Side-chain preferences of a nanobody modelled against a Streptomyces DUF317 protein

An aspartate on a helix of the DUF317 domain-containing protein from Streptomyces placed a negative charge beside a patch of small and greasy side chains. This surface was the site for a nanobody of 119 residues. All structures and binding outcomes described here were computational estimates, and none was measured.

Target sequence, possibly a single domain of the protein: MSTMTAQMSSDGGPWRLYVVLYGETEWPTFRWELPGPVPTGAERRAVLDLLGYEVAPGAAWSWSEDSRDPDDDATATILIAAVGVRPISEGR

Starting nanobody: QVQLQESGGGLVQAGGSLRLSCAASGIISRDNTLAWYRQTPGKQRERIAIILKDGKTFYVDSVKGRFTISRDDAKNTMYLQMNSLIPEDTAVYYCNLREDEGDSTTEFWGRGTQVTVSS

Folding the sequences together gives this model.
């Protein structure tokens, strides 16, 4: 199995979680409906499972931040979490 | 050792409703996640609904708004209420229990129950 990256992000609004598929124009994505606290580990695993993925063995979530306009640090802060994931095998 | 048994499947006309049940027997750890999957012939088994121990629920887009997962921990039973059924919902539906105990994860599966939606 190849390892891919999932990201989860918010700019203060609802969280989004998506799996980065290089070379694709559409990525598996889940959106929380309302702004809220950082989704728990259990919530993230449930959402990844719905998207057909699981956290890769030994992978851990890492956090970073950016500005909405990367050239203007007065613009909204974007919080980004990332983790290595892999597709769930059929027949589990 | 946990055993899962689905019930409530059957034949229903399009637009109709069914309620699936999944009864669990045996000792279940407190850190558990329950889910419904479905499978049509020739396709991979699809995760459609998940309910966490704290009651939070997550659904795939194709069933969101039509299906509702719930759990009754006193009865060790979870349910899937299926409304506004369409022929594309025809599948074998499986219940799934995932238990996390420390660093270990164990999954249990039911045998499945057939749901057939006629036009």
């Amino acid at each position: 199995m190849s390892t891919m990256t999932a990201q989860m992000s918010s700019d203060g609004g609802p969280w989004r979680l998506y799996v980065v598929l290089y070379g694709e124009t559409e990525w598996p994505t889940f959106r929380w409906e309302l702004p809220g606290p950082v989704p728990t580990g259990a919530e993230r695993r449930a959402v990844l499972d719905l998207l057909g993925y699981e956290v890769a063995p030994g992978a851990a979530w890492s956090w970073s931040e950016d500005s909405r306009d990367p050239d203007d640090d007065a613009t909204a802060t974007i919080l980004i979490a990332a983790v290595g994931v892999r597709p769930i095998s059929e027949g589990r | 050792q946990v055993q899962l048994q689905e019930s409530g499947g059957g034949l229903v006309q399009a637009g109709g409703s069914l309620r699936l049940s999944c009864a669990a027997s045996g000792i279940i750890s407190r850190d558990n996640t329950l889910a419904w999957y479905r499978q049509t012939p020739g396709k991979q088994r699809e995760r459609i609904a998940i309910i966490l121990k704290d009651g939070k629920t997550f659904y795939v887009d194709s069933v969101k708004g039509r299906f509702t997962i719930s759990r009754d921990d006193a009865k060790n039973t979870m349910y899937l209420q299926m409304n506004s059924l369409i022929p594309e919902d025809t599948a074998v539906y499986y219940c799934n229990l995932r238990e996390d105990e420390g660093d270990s994860t164990t999954e249990f599966w039911g045998r499945g129950t057939q749901v057939t939606v006629s036009s």

Residues were numbered sequentially along each chain, not by an antibody scheme. At the outset, the binder's framework Arg47 formed a salt bridge with that aspartate, Asp49. CDR2 lay against the target's helix and nearby aromatic residues, while CDR3 approached its loop residue Arg92. Each step edited the best design so far, called the parent sequence.

The first step put leucine in place of the binder's Phe58, a CDR2 residue that packed against the target's Phe30, Trp32, Glu43, Ala46 and Val47. Under this edit, predicted affinity fell, and the parent sequence was kept. The variant could not be placed reliably on the target. Leucine is hydrophobic but smaller than phenylalanine, and probably covered this broad patch less well.

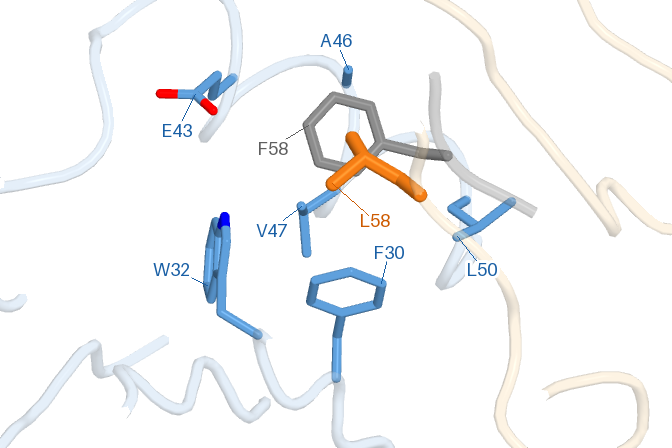
Leucine in place of Phe58 near the target's Phe30, Trp32 and Val47, with the old side chain gray, the new one orange and target residues blue. Only one of the repeated predictions is pictured each time, with dashes for its possible hydrogen bonds; some don't hold up in repeat predictions, and the text doesn't count them.

The second step made two CDR3 edits: lysine in place of Arg98, which sat near the like charge of the target's Arg92, and tyrosine in place of Asp100, which only grazed its Arg45. Set against the parent sequence, the variant was superior in predicted binding, and both edits were carried forward. Lys98 formed a salt bridge with Asp49, and Tyr100 packed on Arg45. Trading repulsion for attraction plausibly helped, as might laying a ring against arginine, but the two effects were not separated here.

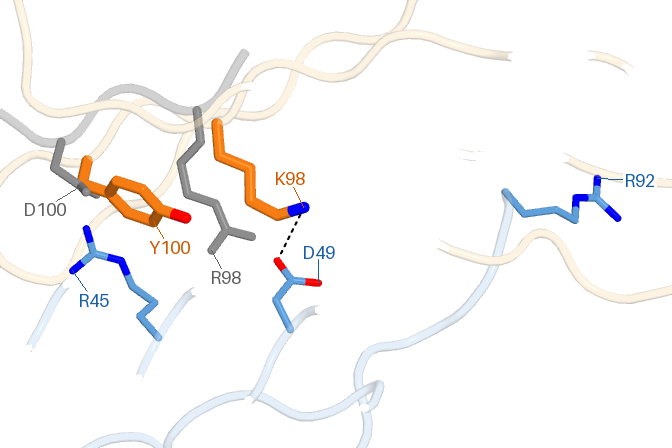
Lysine in place of Arg98 and tyrosine in place of Asp100, with the target's Arg45, Asp49 and Arg92.

In CDR2, aspartate was next tried in place of Ile50, which lay against the target's Ala46, Asp49 and Leu50, together with alanine in place of Leu52, which met its Ala42 and Glu43. Had these edits gone ahead, predicted binding would have been far weaker, so neither was adopted. No dependable binding geometry emerged. Aspartate would bring a negative charge close to Asp49 and alanine would remove hydrophobic bulk, so either could have been responsible.

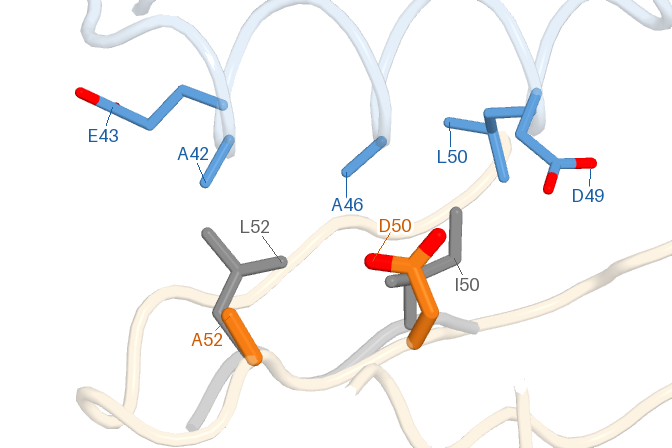
Aspartate in place of Ile50 and alanine in place of Leu52, laid onto the earlier pose beside the target's Ala42, Glu43, Ala46, Asp49 and Leu50.

The fourth step combined methionine in place of Ile50, on the same helical contacts, with leucine in place of Tyr100, which rested on the target's Arg45. The variant's predicted binding fell far short of the parent sequence, which was retained. Its position on the target was uncertain. Both new residues were hydrophobic, suggesting that a branched shape at 50 or a ring at 100 mattered, or both.

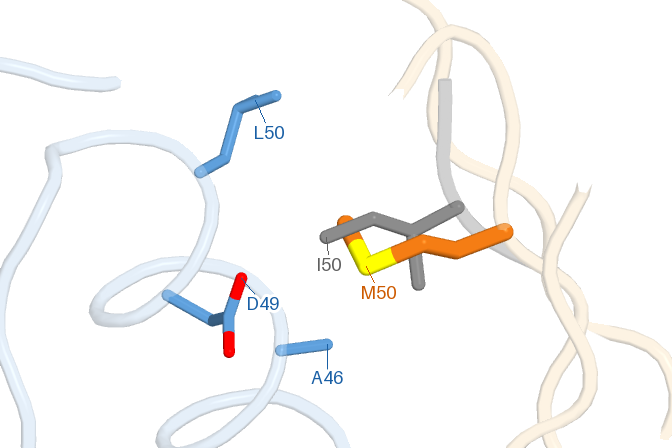
Methionine in place of Ile50, with the target's Ala46, Asp49 and Leu50.

Glutamate then went in place of Leu52, the binder's contact with Ala42 and Glu43, and tyrosine in place of Phe58, on the patch around the target's Phe30. The predicted change in binding was a large decrease, and the pair was dropped. The model settled on no trustworthy complex. Glutamate may have been repelled by Glu43, or the tyrosine hydroxyl may have suited the largely nonpolar patch poorly.

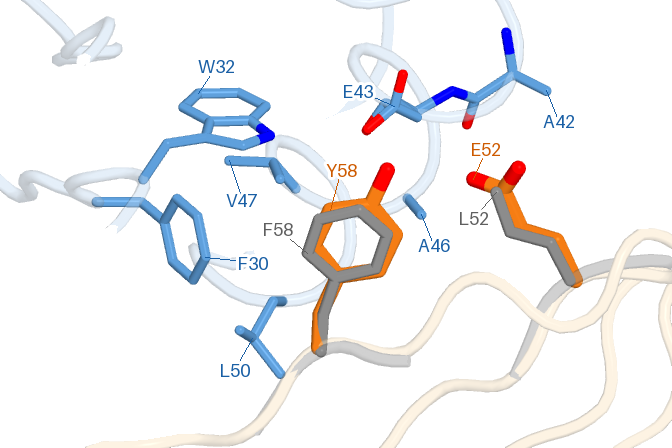
Glutamate in place of Leu52 and tyrosine in place of Phe58, laid onto the earlier pose near the target's Phe30, Trp32, Ala42 and Glu43.

The sixth step put proline in place of Leu52, again opposite Ala42 and Glu43, and histidine in place of Tyr59, a CDR2 residue that brushed the target's Phe30 and Leu50. With these in place, the binder was predicted to perform far below the parent sequence, and the edits were discarded. Its placement was again unresolved. Proline restricts the backbone and lacks an amide hydrogen, so it may have distorted CDR2, though this step could not exclude the histidine.

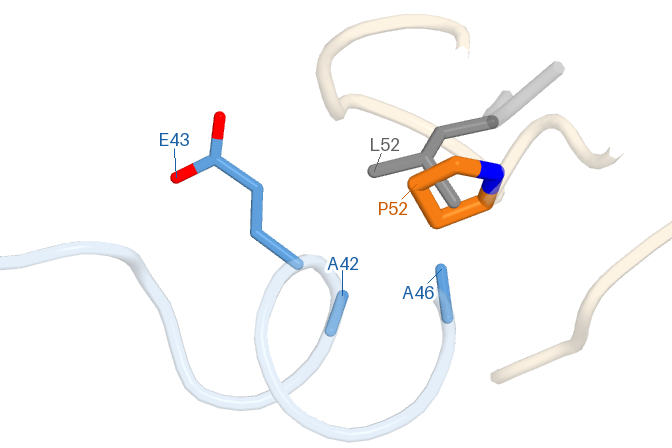
Proline in place of Leu52, with the target's Ala42, Glu43 and Ala46.

The seventh step introduced valine in place of Thr105 and aspartate in place of Glu107. Neither CDR3 residue touched the target consistently in the parent sequence, Glu107 having lost its initial salt bridge to Arg92. Under these edits, predicted affinity rose, and both were kept. Asp107 packed on Arg92 and formed a salt bridge with it, Val105 touched it lightly, and framework Trp109 regained its packing there. The shorter acid may have positioned its charge better, although valine could have contributed.

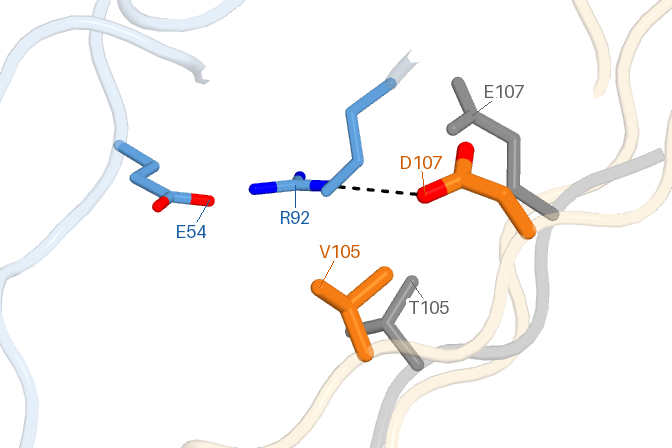
Valine in place of Thr105 and aspartate in place of Glu107, with the target's Glu54 and Arg92.

Methionine was then placed at the binder's position 58, where phenylalanine packed on the target's Phe30, Glu43, Ala46 and Val47. Compared with the parent sequence, the variant was inferior in predicted binding and was set aside. Methionine reached the same residues, so the contacts alone did not explain the loss. Taken with the leucine result, it suggested a preference for a rigid, flat ring.

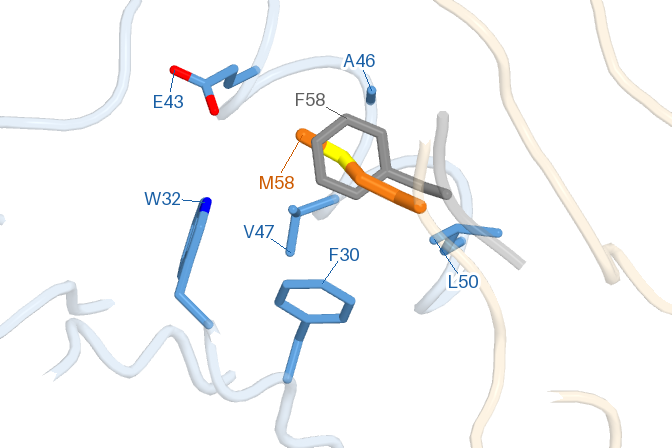
Methionine in place of Phe58, with the target's Phe30, Glu43, Ala46 and Val47.

The ninth step put isoleucine in place of Leu52, which lay on the target's Ala42 and Glu43. If adopted, the edit was expected to give a stronger binder, and it entered the parent sequence. Ile52 kept the same partners; elsewhere in the binder, Lys98 gained packing on Asp49 and Lys56 lost its salt bridge to Glu43. Branching nearer the backbone may have seated CDR2 slightly differently against the helix.

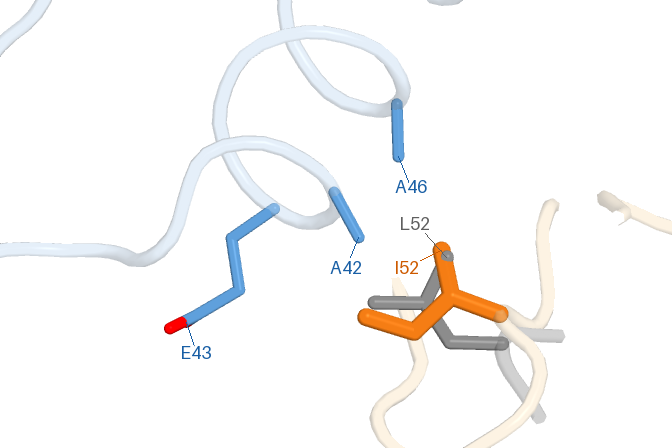
Isoleucine in place of Leu52, with the target's Ala42, Glu43 and Ala46.

Isoleucine was also tried in place of Ser29, a CDR1 residue with no persistent target contact. The variant's predicted binding surpassed that of the parent sequence, and the edit was carried forward. Ile29 likewise stayed clear of the target. The binder's Lys56 recovered its salt bridge to Glu43, while its Asp31 and Lys64 lost bridges that had formed to Arg45 and Glu33, respectively. These mixed changes offered no clear explanation, and any effect was presumably indirect.

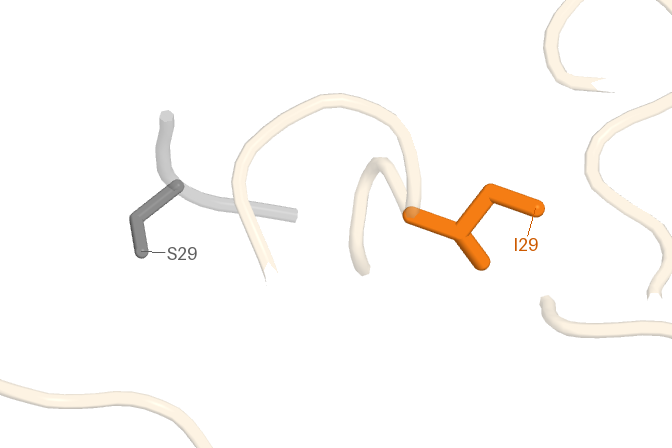
Isoleucine in place of Ser29, with the old binder laid onto the new pose and no target residue close enough to be drawn.

The eleventh step restored arginine in place of Lys98, which both packed and paired with the target's Asp49. The computed change in binding was a steep decline, so lysine stayed. Arginine kept the salt bridge but not the packing, and the binder's Asp107 lost its bridge to Arg92. Positive charge alone was apparently insufficient, perhaps because the bulkier guanidinium group fitted poorly and disturbed the neighbouring pair.

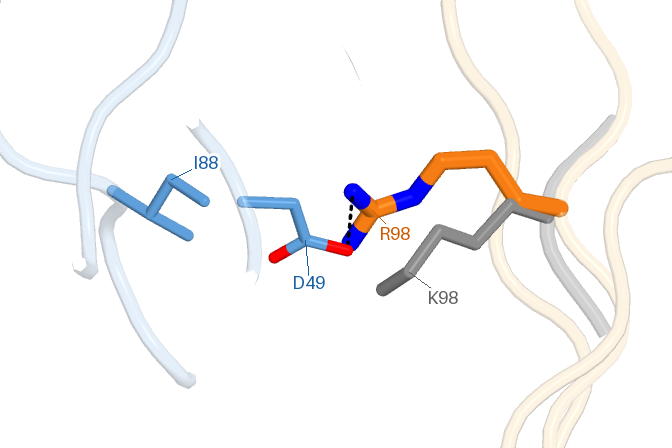
Arginine in place of Lys98, with the target's Asp49 and Ile88.

Histidine was next tested alone in place of Tyr59, at the fringe of the target's Phe30 and Leu50. With it in place, the binder roughly matched the parent sequence in predicted binding, and tyrosine was retained. His59 made the same glancing contacts, though a hydrogen bond from framework Tyr37 to Asp49 disappeared. This tolerance, albeit in a later parent sequence, pointed to proline as the likelier problem in the sixth step.

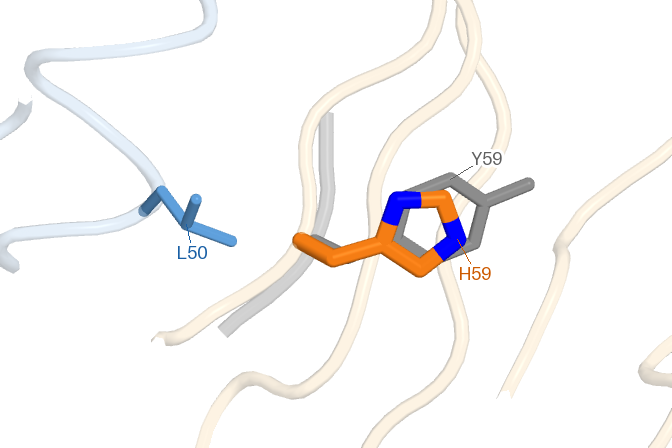
Histidine in place of Tyr59, with the target's Leu50.

The thirteenth step put lysine in place of the same lightly engaged Tyr59. Under this edit, predicted affinity hardly moved, and the parent sequence stood. Lys59 also skimmed Phe30 and Leu50, and the binder's Lys64 regained its salt bridge to Glu33. The position seemed too peripheral for its chemistry to matter much.

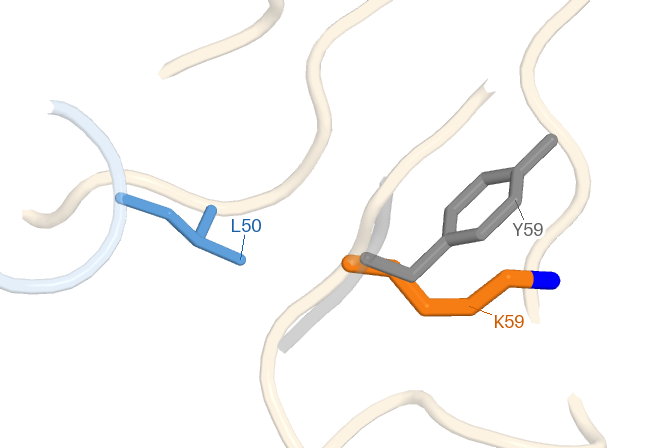
Lysine in place of Tyr59, with the target's Leu50.

Phenylalanine was then introduced in place of Ile52, which packed on the target's Ala42 and Glu43. Set against the parent sequence, the variant was far inferior in predicted binding and was rejected. It yielded no credible docked arrangement. A space that accommodated leucine and isoleucine was probably too tight for a ring.

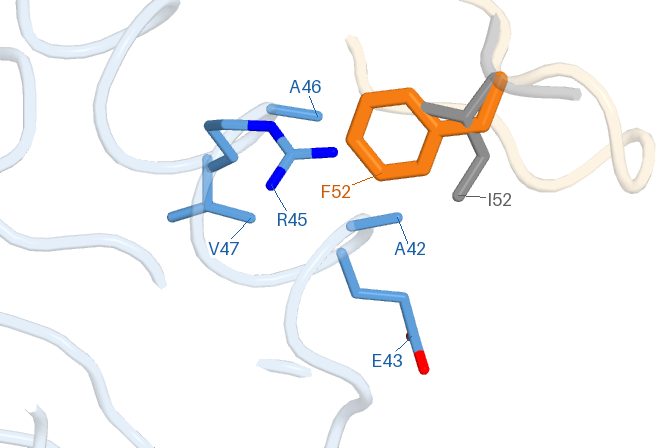
Phenylalanine in place of Ile52, laid onto the earlier pose near the target's Ala42, Glu43 and Ala46.

The fifteenth step paired lysine in place of Phe58, on the patch around the target's Phe30 and Trp32, with glutamate in place of Asp107, the partner of its Arg92. Had these gone ahead, the parent sequence would have been by far the better predicted binder, so it was kept. The nanobody shifted: Lys58 packed only on Leu50, Glu107 had no lasting contact, and Ile52 moved onto Phe30, Ala46 and Val47. The binder's Tyr37, Arg47 and Ile50 lost contacts with the helix. Charge on the hydrophobic patch was a plausible cause, but the longer acid may have shared the blame.

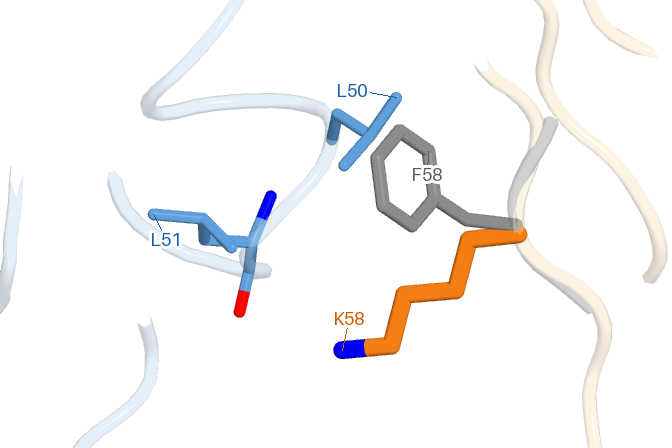
Lysine in place of Phe58, with the old binder laid onto the new pose and the target's Leu50 and Leu51 drawn.

The sixteenth step put histidine in place of Lys98, the CDR3 partner of the target's Asp49. The variant's predicted binding lagged far behind the parent sequence, and lysine was retained. His98 packed on Asp49 and hydrogen-bonded to it, but made no salt bridge. Together with the arginine result, this suggested that the site favored both a full positive charge and a slender side chain.

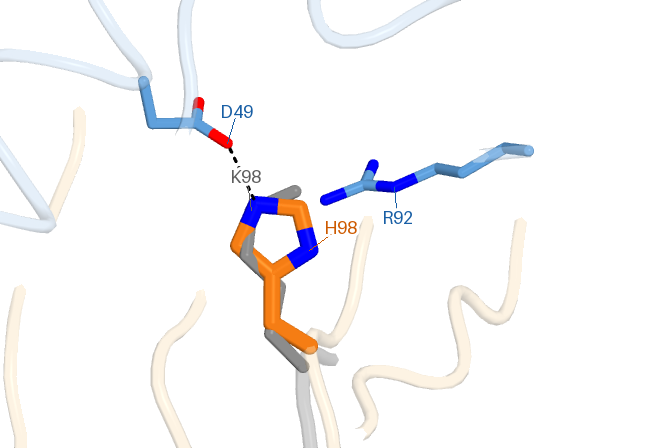
Histidine in place of Lys98, with the target's Asp49 and Arg92.

The best design overall emerged from the tenth step and carried Ile29, Ile52, Lys98, Tyr100, Val105 and Asp107. Its interface was modelled with confidence, and its predicted binding was far better than that of the starting nanobody.

Final nanobody: QVQLQESGGGLVQAGGSLRLSCAASGIIIRDNTLAWYRQTPGKQRERIAIIIKDGKTFYVDSVKGRFTISRDDAKNTMYLQMNSLIPEDTAVYYCNLKEYEGDSVTDFWGRGTQVTVSS

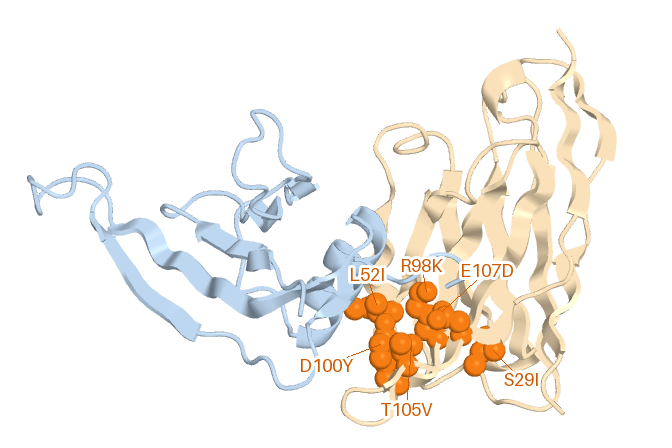
The final complex, with the target pale blue, the binder pale orange and the side chains that differ from the start as orange spheres.

The predictions favored a binder that surrounded the target's Asp49 with complementary groups: lysine at 98, alongside the unedited Arg47 and Tyr37. On the adjoining surface they favored phenylalanine at 58 and a medium-sized aliphatic residue at 52, preferably isoleucine, with Ile50 and Val60 packing on the target's Leu50 and Lys56 pairing with Glu43. The target's Arg45 was met by Tyr100, and its Arg92 by Asp107 and Trp109, although the edits at 100 and 107 were only tested in pairs. Position 59 tolerated change, and isoleucine at 29 was favored without any direct contact. The clearest things to avoid were arginine or histidine at 98, phenylalanine at 52, and leucine or methionine at 58. On the weaker evidence of paired edits, the predictions also discouraged aspartate or methionine at 50, alanine, glutamate or proline at 52, tyrosine or lysine at 58, and leucine at 100.